An arginine stands out on one helix of this STAS/SEC14 domain-containing protein from a Desulfobacteraceae bacterium, a long, positively charged side chain among largely hydrophobic neighbours. That helix, a second helix and nearby loops form the site for a 93-residue minibinder.

Target sequence: MPILFTVNKDKGYFIARYVGTITEEDVLRENALFLSSGEWHPGLNALIDLREADLSAAQNSVIKRVAQYFETVLRANHANSVKTAIYAPADFPYAIARIYEVMTEQSPQTVQVYREISEAKTWLEDHLESPE

Starting binder: NDDLFAIVSRYLRELLAAIRELERRSRGASEDDAFRVVAPFLDRADEILEELRAALRSRGYSTAAVRALRRLAHFAVLEALEEHQRRRERARQ

Predicted starting complex, target first:
């Protein structure tokens, strides 16, 4: 399975670790299964771990469709303020993640991209409201 | 305030440079080339905006302009990426 999901209910987020060659179909299928699994609820934040992901198939249109999919899911579940941390230590996955961030500006998620996983986890575990 | 003006001017210059570079690359470049422009720009833009946040805070001003300028950059990048995609589609005709 190209995406491995782990739920940390005590810390209020799940981890989705992307491994190997990732296609649009993999993203949509695997996330749809997780979102319907009973382990997800709209109050969970997300840590997207791209350390072993091959995103060479990414295109602007693919990133846009993925962003729209998650916006639709979040709005349908009445999510307001989901934090999505993307851990991307390698340059190309980092660039893709920053594009995703741009495409989610009006979505009910706040995306931040990190090259260090400890910073991503610190942000997700910060329960104080940010005054942005 | 000369400091605030200088920071905002540097931010706008970075934004315009990124938009011009995206336009240049759209004339035959792959989407990989466009992605190579956007991520470094967003990193530099975030650094400048943190400098602006600190300068505003030290003067007792609201930092609302930081969020507004960040949204401007995101909107401008999104429009430029969509234009890049449209130009690539025409070139494939």
């Amino acid at each position: 399975m190209p995406i491995l999901f782990t739920v940390n209910k005590d810390k209020g987020y799940f981890i989705a670790r992307y491994v190997g060659t990732i296609t649009e179909e993999d993203v949509l299928r695997e996330n749809a299964l997780f979102l319907s699994s009973g382990e997800w609820h709209p109050g969970l934040n997300a840590l997207i771990d791209l350390r072993e992901a091959d995103l060479s198939a990414a295109q602007n249109s693919v990133i846009k469709r993925v962003a729209q999919y998650f916006e639709t899911v979040l709005r349908a579940n009445h999510a307001n303020s989901v934090k999505t941390a993307i851990y991307a230590p390698a340059d190309f996955p980092y660039a893709i993640a920053r594009i995703y961030e741009v495409m989610t500006e009006q979505s009910p998620q706040t995306v931040q991209v990190y090259r260090e996983i400890s910073e991503a986890k610190t942000w997700l575990e910060d329960h104080l409201e940010s005054p942005e | 305030n000369d400091d605030l003006f200088a920071i905002v001017s540097r931010y706008l210059r970075e934004l315009l440079a990124a938009i011009r570079e995206l336009e240049r690359r759209s004339r035959g470049a792959s989407e990989d080339d466009a992605f190579r422009v956007v991520a470094p720009f967003l990193d530099r833009a975030d650094e400048i905006l943190e400098e602006l946040r600190a300068a505003l805070r030290s003067r007792g001003y609201s930092t609302a302009a930081v969020r507004a300028l960040r949204r401007l950059a995101h909107f401008a990048v999104l429009e430029a990426l969509e234009e890049h995609q449209r130009r690539r589609e025409r070139a494939r005709q």

Every structure and outcome here comes from a structure prediction model, and none has been tested experimentally. Each round makes one mutation in the binder and compares it with the reference, the best design so far.

## Round 1: Leu81Lys

What does Leu81Lys do on the binder's third helix?

Result: It is predicted to be very harmful. Leu81 rests against the target's Ile99, and with lysine the model cannot place the binder reliably. A charge is probably a poor substitute beside that hydrophobic side chain.

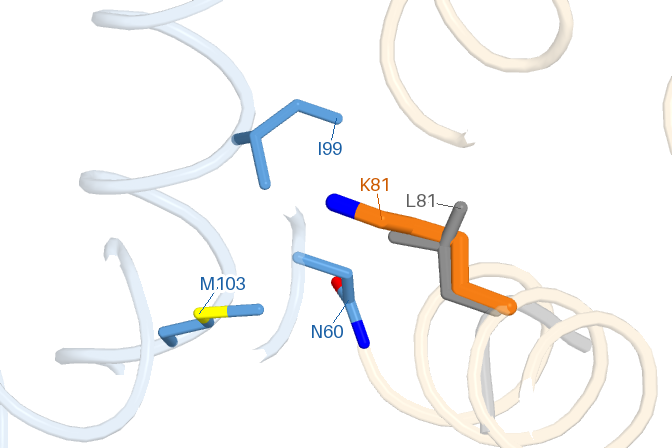
Leu81Lys laid onto the reference pose near target Asn60, Ile99 and Met103, with the old side chain gray, the new one orange and target residues blue. In every panel, a dashed line is a polar contact in that particular model; a bond that most other predictions lack is treated as absent in the text.

## Round 2: Leu42Asn

How does Leu42Asn fare on the second helix?

Result: The prediction is strongly harmful. Leu42 lies against the target's Arg98, whose stem offers a nonpolar surface. Asparagine, shorter and polar, probably covers it poorly, and no dependable pose emerges.

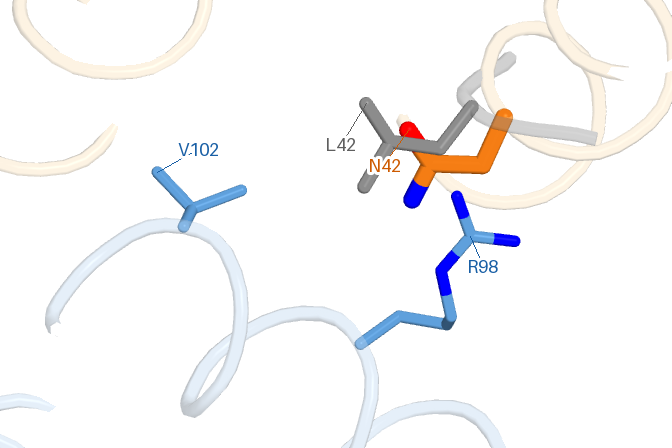
Leu42Asn laid onto the reference pose, with target Arg98 and Val102.

## Round 3: Arg70Ile

What follows from Arg70Ile on the third helix?

Result: This mutation is predicted to be very harmful. Arg70 forms a salt bridge with the target's Glu101, which isoleucine cannot do. Losing that charge pair may be why the binder's placement becomes uncertain.

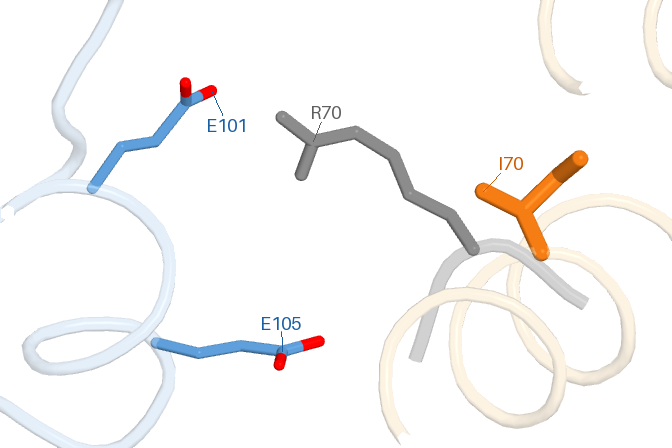
Arg70Ile with target Glu101 and Glu105.

## Round 4: Arg36Leu

What happens with Arg36Leu on the second helix?

Result: It is predicted to be very helpful, and becomes the reference. Arg36 has no lasting contact with the target, whereas leucine settles against its Asp91 and Phe92. Covering the aromatic ring with a nonpolar side chain plausibly drives the gain.

The rest of the interface adjusts too. Binder Phe35 reaches target Ala58, and binder Leu78 meets target Val102. Binder His74 shifts its packing from target Glu101 to Glu105, while binder Glu31 lets go of target Gln59 and the Asn60 backbone.

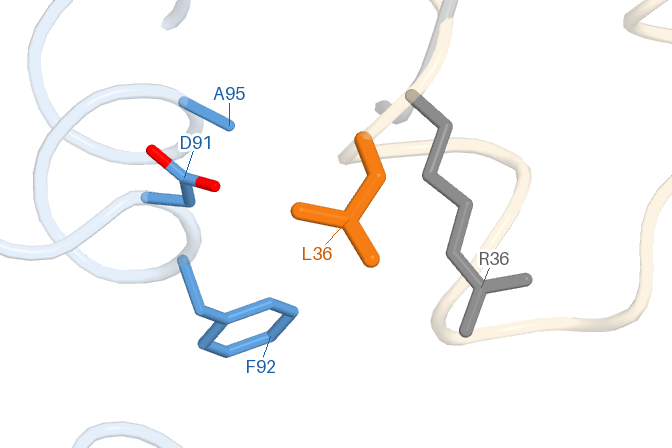
Arg36Leu with target Asp91, Phe92 and Ala95.

## Round 5: Ala55Glu

What is the effect of Ala55Glu, further along the same helix?

Result: The change is predicted to be harmless, with no gain, so the reference stays. Neither side chain keeps a contact with the target, which likely leaves room for a charge here.

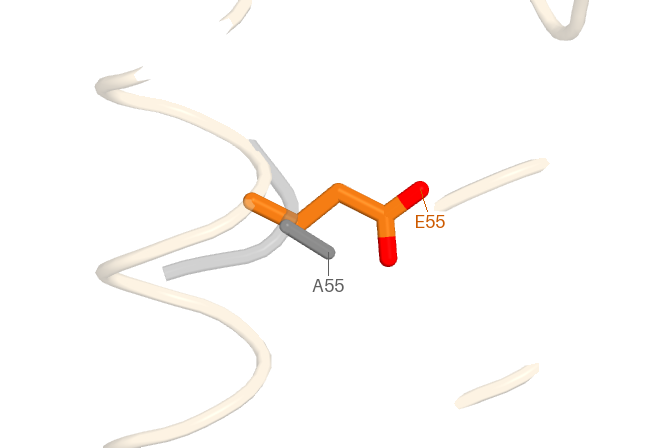
Ala55Glu, with no target residue close enough to draw.

## Round 6: His74Tyr

How does the third helix take His74Tyr?

Result: Harmless is the prediction, and the reference is unchanged. Both rings lie against the target's Val102 and Glu105. Histidine hydrogen bonds to target Glu105 and tyrosine to Glu101, so one bond appears to stand in for the other. Binder Glu31 also regains its bond to the target's Asn60 backbone.

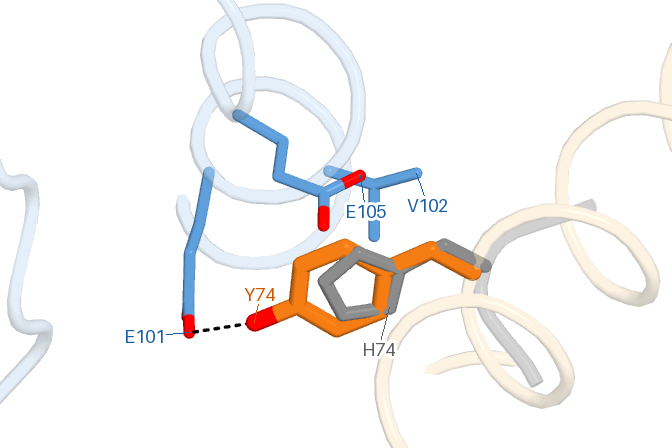
His74Tyr with target Glu101, Val102 and Glu105.

## Round 7: Asp43His

What comes of Asp43His on the second helix?

Result: It is predicted to be highly harmful. Asp43 touches and hydrogen bonds to the target's Tyr94 and makes a salt bridge with its Arg98. Histidine keeps none of this, suggesting that a small acid is what suits the pair.

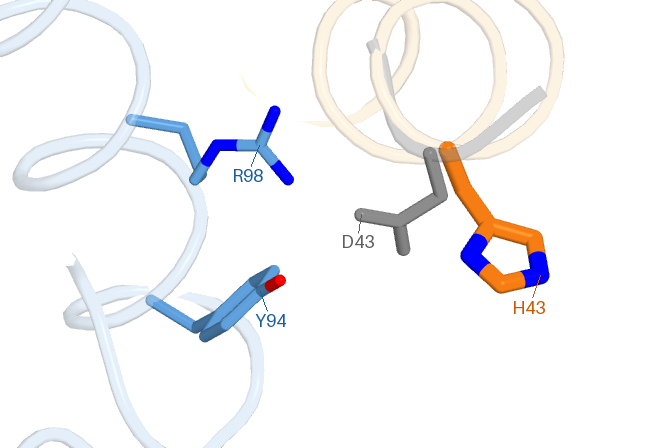
Asp43His with target Tyr94 and Arg98.

## Round 8: Leu42Phe

What does Leu42Phe do to the design?

Result: The model predicts a very harmful effect. Phenylalanine touches the target's Arg98 and Val102, as leucine does in the reference. However, binder Ala39 loses target Tyr94 and Ala95, and binder Asp32 loses target Phe92, while binder Val38 picks up Ala95. The larger ring seems to displace the helix, so being hydrophobic is apparently not enough.

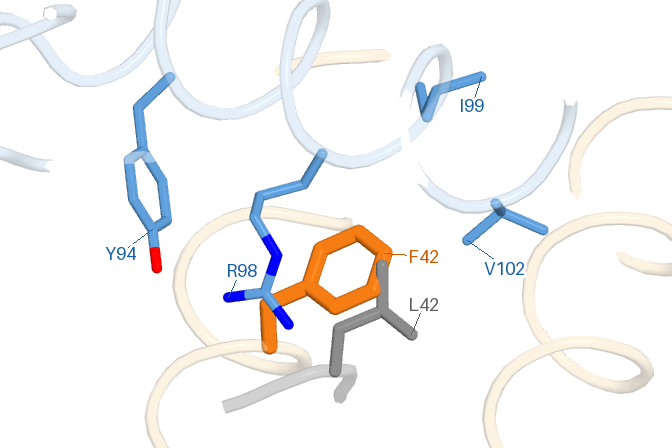
Leu42Phe with target Tyr94, Arg98, Ile99 and Val102.

## Round 9: Phe35Ala

How does the design respond to Phe35Ala on the second helix?

Result: The mutation is predicted to be harmless, though it does not replace the reference. Phe35 spans the target's Ala58, Gln59, Asn60, Ile63, Phe92, Ile96 and Ile99. Alanine only grazes the hydrophobic part of that surface, and some contacts vanish elsewhere, including the salt bridge from binder Glu82 to target Lys64. The contacts do not explain this tolerance.

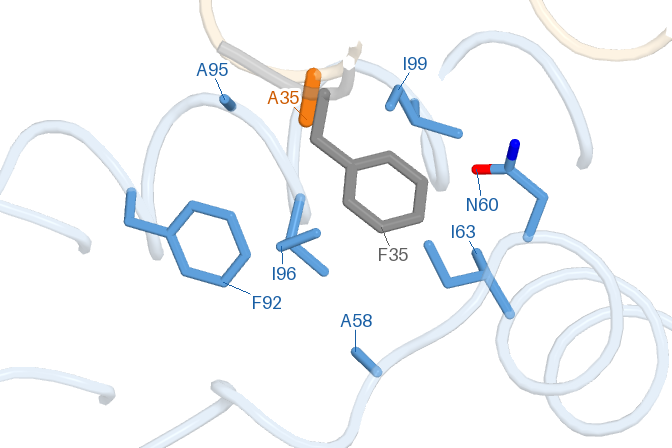
Phe35Ala with target Ala58, Asn60, Ile63, Phe92, Ala95, Ile96 and Ile99.

## Round 10: Val77Trp

Where does Val77Trp, on the third helix, leave the design?

Result: It is predicted to be very harmful. Valine sits against the target's Val102, which the much larger tryptophan merely brushes. Binder Phe75 now meets target Glu105 and Gln106, while binder Phe35 loses target Ala58 and Gln59. The bulk probably tilts the binder away from that end of the site.

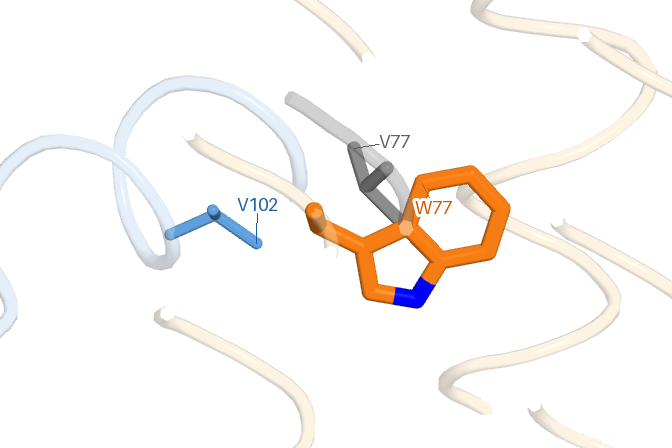
Val77Trp with target Val102.

## Round 11: Leu42Gln

What happens with Leu42Gln?

Result: This substitution is predicted to be severely harmful. Leucine's fit against the target's Arg98 and Val102 gives way to a complex the model cannot settle. Together with asparagine and phenylalanine, this suggests the position needs both leucine's nonpolar character and its size.

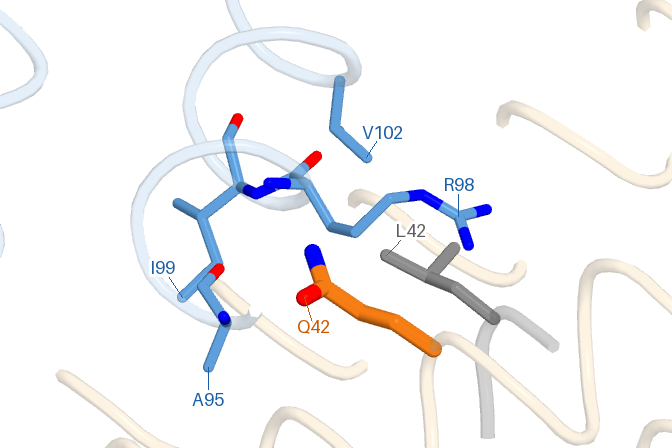
Leu42Gln laid onto the reference pose, with target Ala95, Arg98, Ile99 and Val102.

## Round 12: Asp46Asn

What does Asp46Asn do on the second helix?

Result: The predicted effect is very harmful. Asp46 forms a salt bridge with the target's Arg98, but asparagine makes only glancing contact. The two side chains have nearly the same shape, which points to the negative charge as what matters.

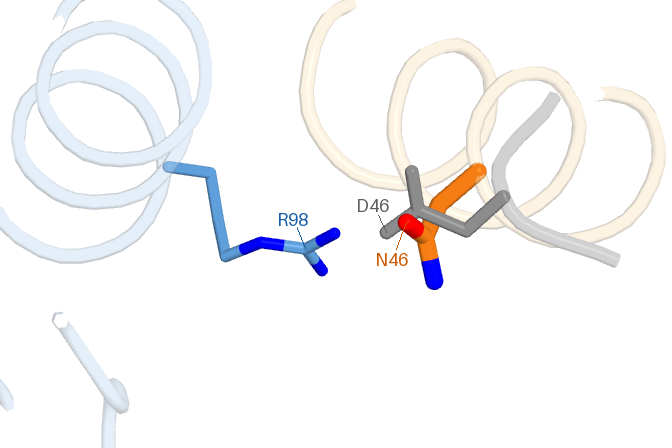
Asp46Asn with target Arg98, the old binder laid onto the new pose.

## Round 13: His74Glu

How does His74Glu compare with the reference?

Result: It is predicted to be harmful. Glutamate still touches the target's Val102 and Glu105, but the hydrogen bond to Glu105 gives way to neighbouring negative charges. Binder Val77 also loses target Val102. Repulsion would explain why an acid does worse here than histidine or tyrosine.

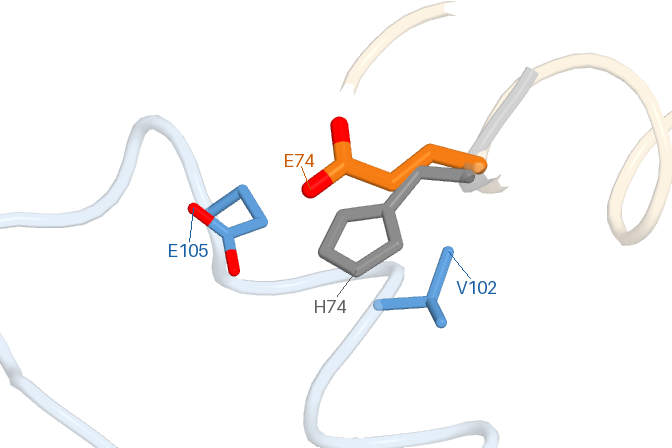
His74Glu with target Val102 and Glu105.

## Round 14: Asp32Pro

What is the outcome of Asp32Pro, near the start of the second helix?

Result: It is predicted to be helpful, and joins Arg36Leu in the new reference. Both residues touch the target's Phe92, but proline's nonpolar ring probably suits it better, and proline often fits well in a helix's first turn. Binder Glu31 recovers target Gln59 and its bond to the Asn60 backbone. Binder Arg88 also reaches target Gln59, although binder Val77 leaves target Val102.

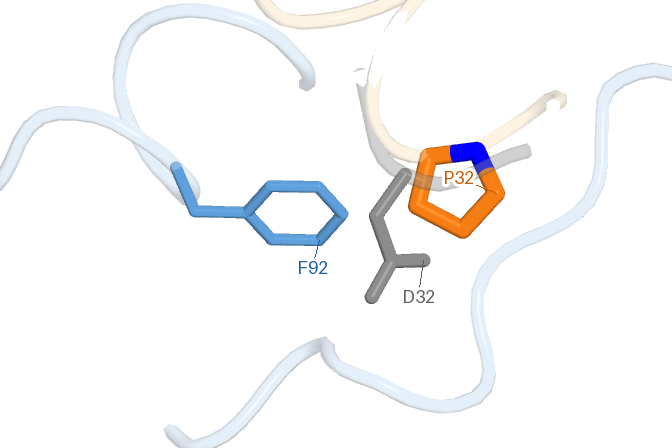
Asp32Pro with target Phe92.

## Round 15: Ala39Val

How does Ala39Val fare on the second helix?

Result: The model predicts it to be harmful. Valine keeps alanine's contacts with the target's Tyr94 and Ala95, but binder Asp43 no longer packs against Tyr94. Binder Leu81 and Arg88 also lose target Asn60 and Gln59, respectively. The space may be too tight for a branched side chain.

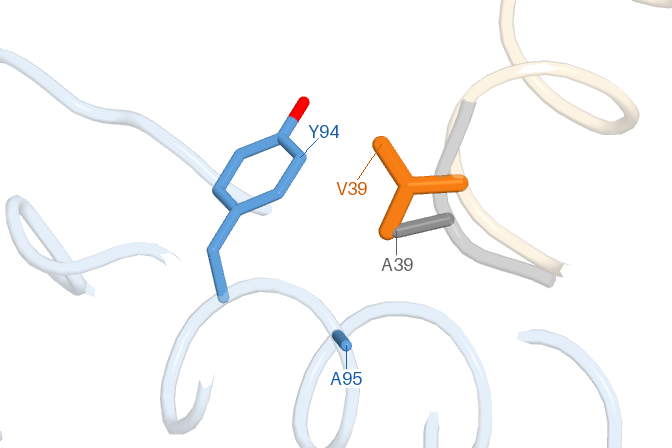
Ala39Val with target Tyr94 and Ala95.

## Round 16: Val38Leu

What about Val38Leu, one position earlier?

Result: This change is predicted to be harmful. Valine nestles against the target's Ile99, while leucine hardly meets it despite being longer. Binder Ala39 trades target Tyr94 for Arg98, and binder Phe35 and Arg88 slip from target Ala58 and Gln59. Valine's compact shape seems the better match.

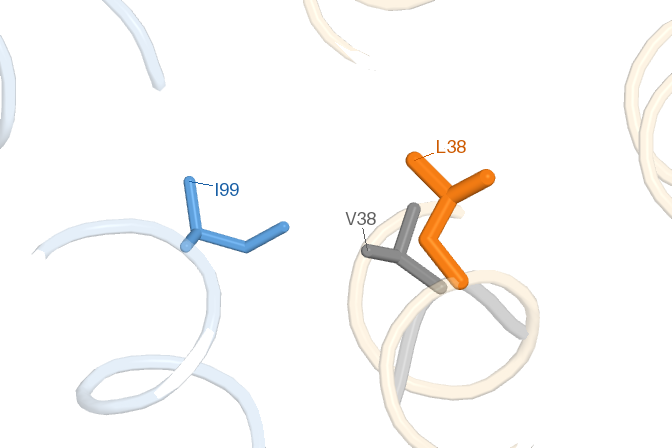
Val38Leu with target Ile99.

## Round 17: Gln85Arg

What does Gln85Arg do on the third helix?

Result: Very harmful is the prediction. Gln85 hydrogen bonds to the target's Asn60 and Lys64 and touches its Ser61, whereas arginine holds no stable contact. The salt bridge from binder Glu82 to target Lys64 breaks too, though binder Arg70 pairs with target Glu101 again. Arginine cannot accept a hydrogen bond from lysine through its side chain, and their like charges may repel.

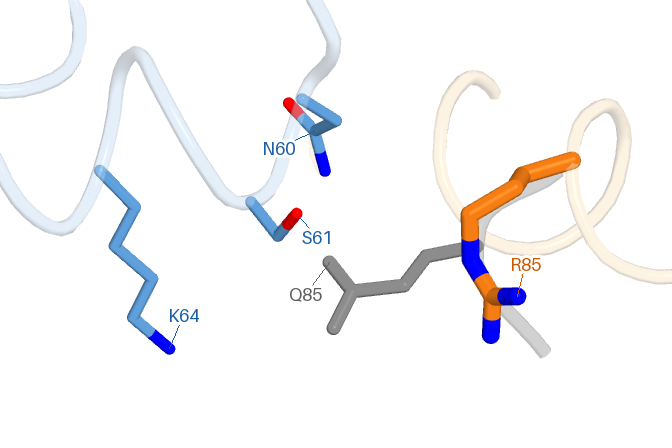
Gln85Arg with target Asn60, Ser61 and Lys64.

## Round 18: Arg71Asn

What follows from Arg71Asn on the same helix?

Result: It is predicted to be harmful. Arg71 forms a salt bridge with the target's Glu105 in the starting design but only skims it in the reference, as does asparagine. Binder Leu81 and Arg88 lose target Asn60 and Gln59. The local contacts do not explain the decline, though weaker long-range attraction could contribute.

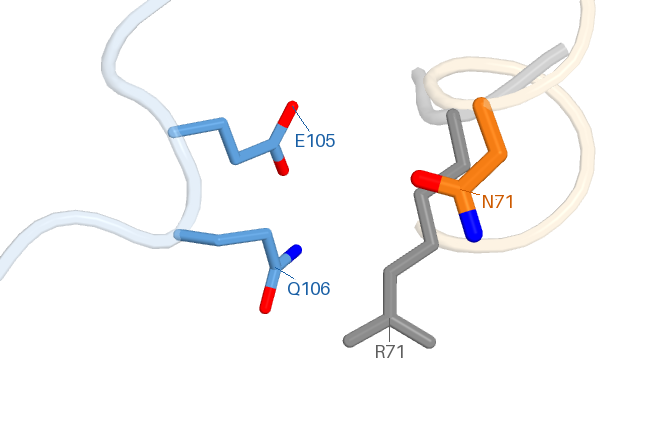
Arg71Asn with target Glu105 and Gln106.

## What this target wants

The best design carries Arg36Leu and Asp32Pro. It is predicted to be far better than the start, with a confidently modelled interface.

Final binder: NDDLFAIVSRYLRELLAAIRELERRSRGASEPDAFLVVAPFLDRADEILEELRAALRSRGYSTAAVRALRRLAHFAVLEALEEHQRRRERARQ

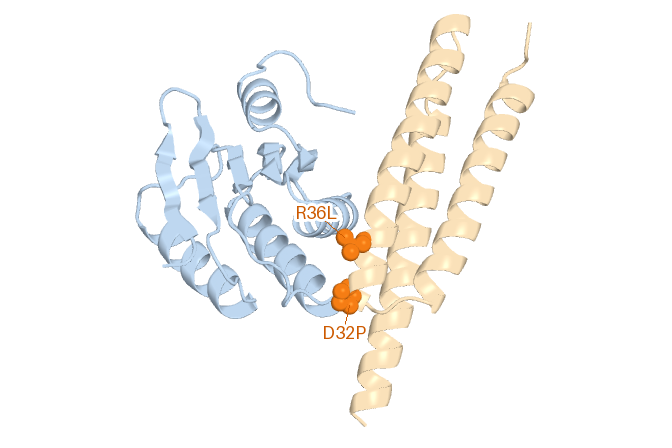
The final complex, with the target pale blue, the binder pale orange and the side chains that differ from the start as orange spheres.

The predictions favor nonpolar cover for the target's Phe92, supplied by binder Pro32 and Leu36. Around the target's Arg98, they favor acids at binder positions 43 and 46 and leucine at 42, where polar amides and a larger ring all fare badly.

Along the target's hydrophobic helix face, the preference is for binder Leu81 and the compact Val38, Ala39 and Val77. Binder Phe35 covers a broad surface, yet alanine does about as well there.

At the polar edges, the predictions favor binder Gln85 beside target Asn60 and Lys64, and histidine or tyrosine at binder position 74. They also favor keeping binder Arg70 and Arg71 near the target's Glu101 and Glu105, although neither holds a salt bridge in the final model. They argue against extra bulk in snug positions, a charge against the target's Ile99, and like charges beside its Lys64 or Glu105.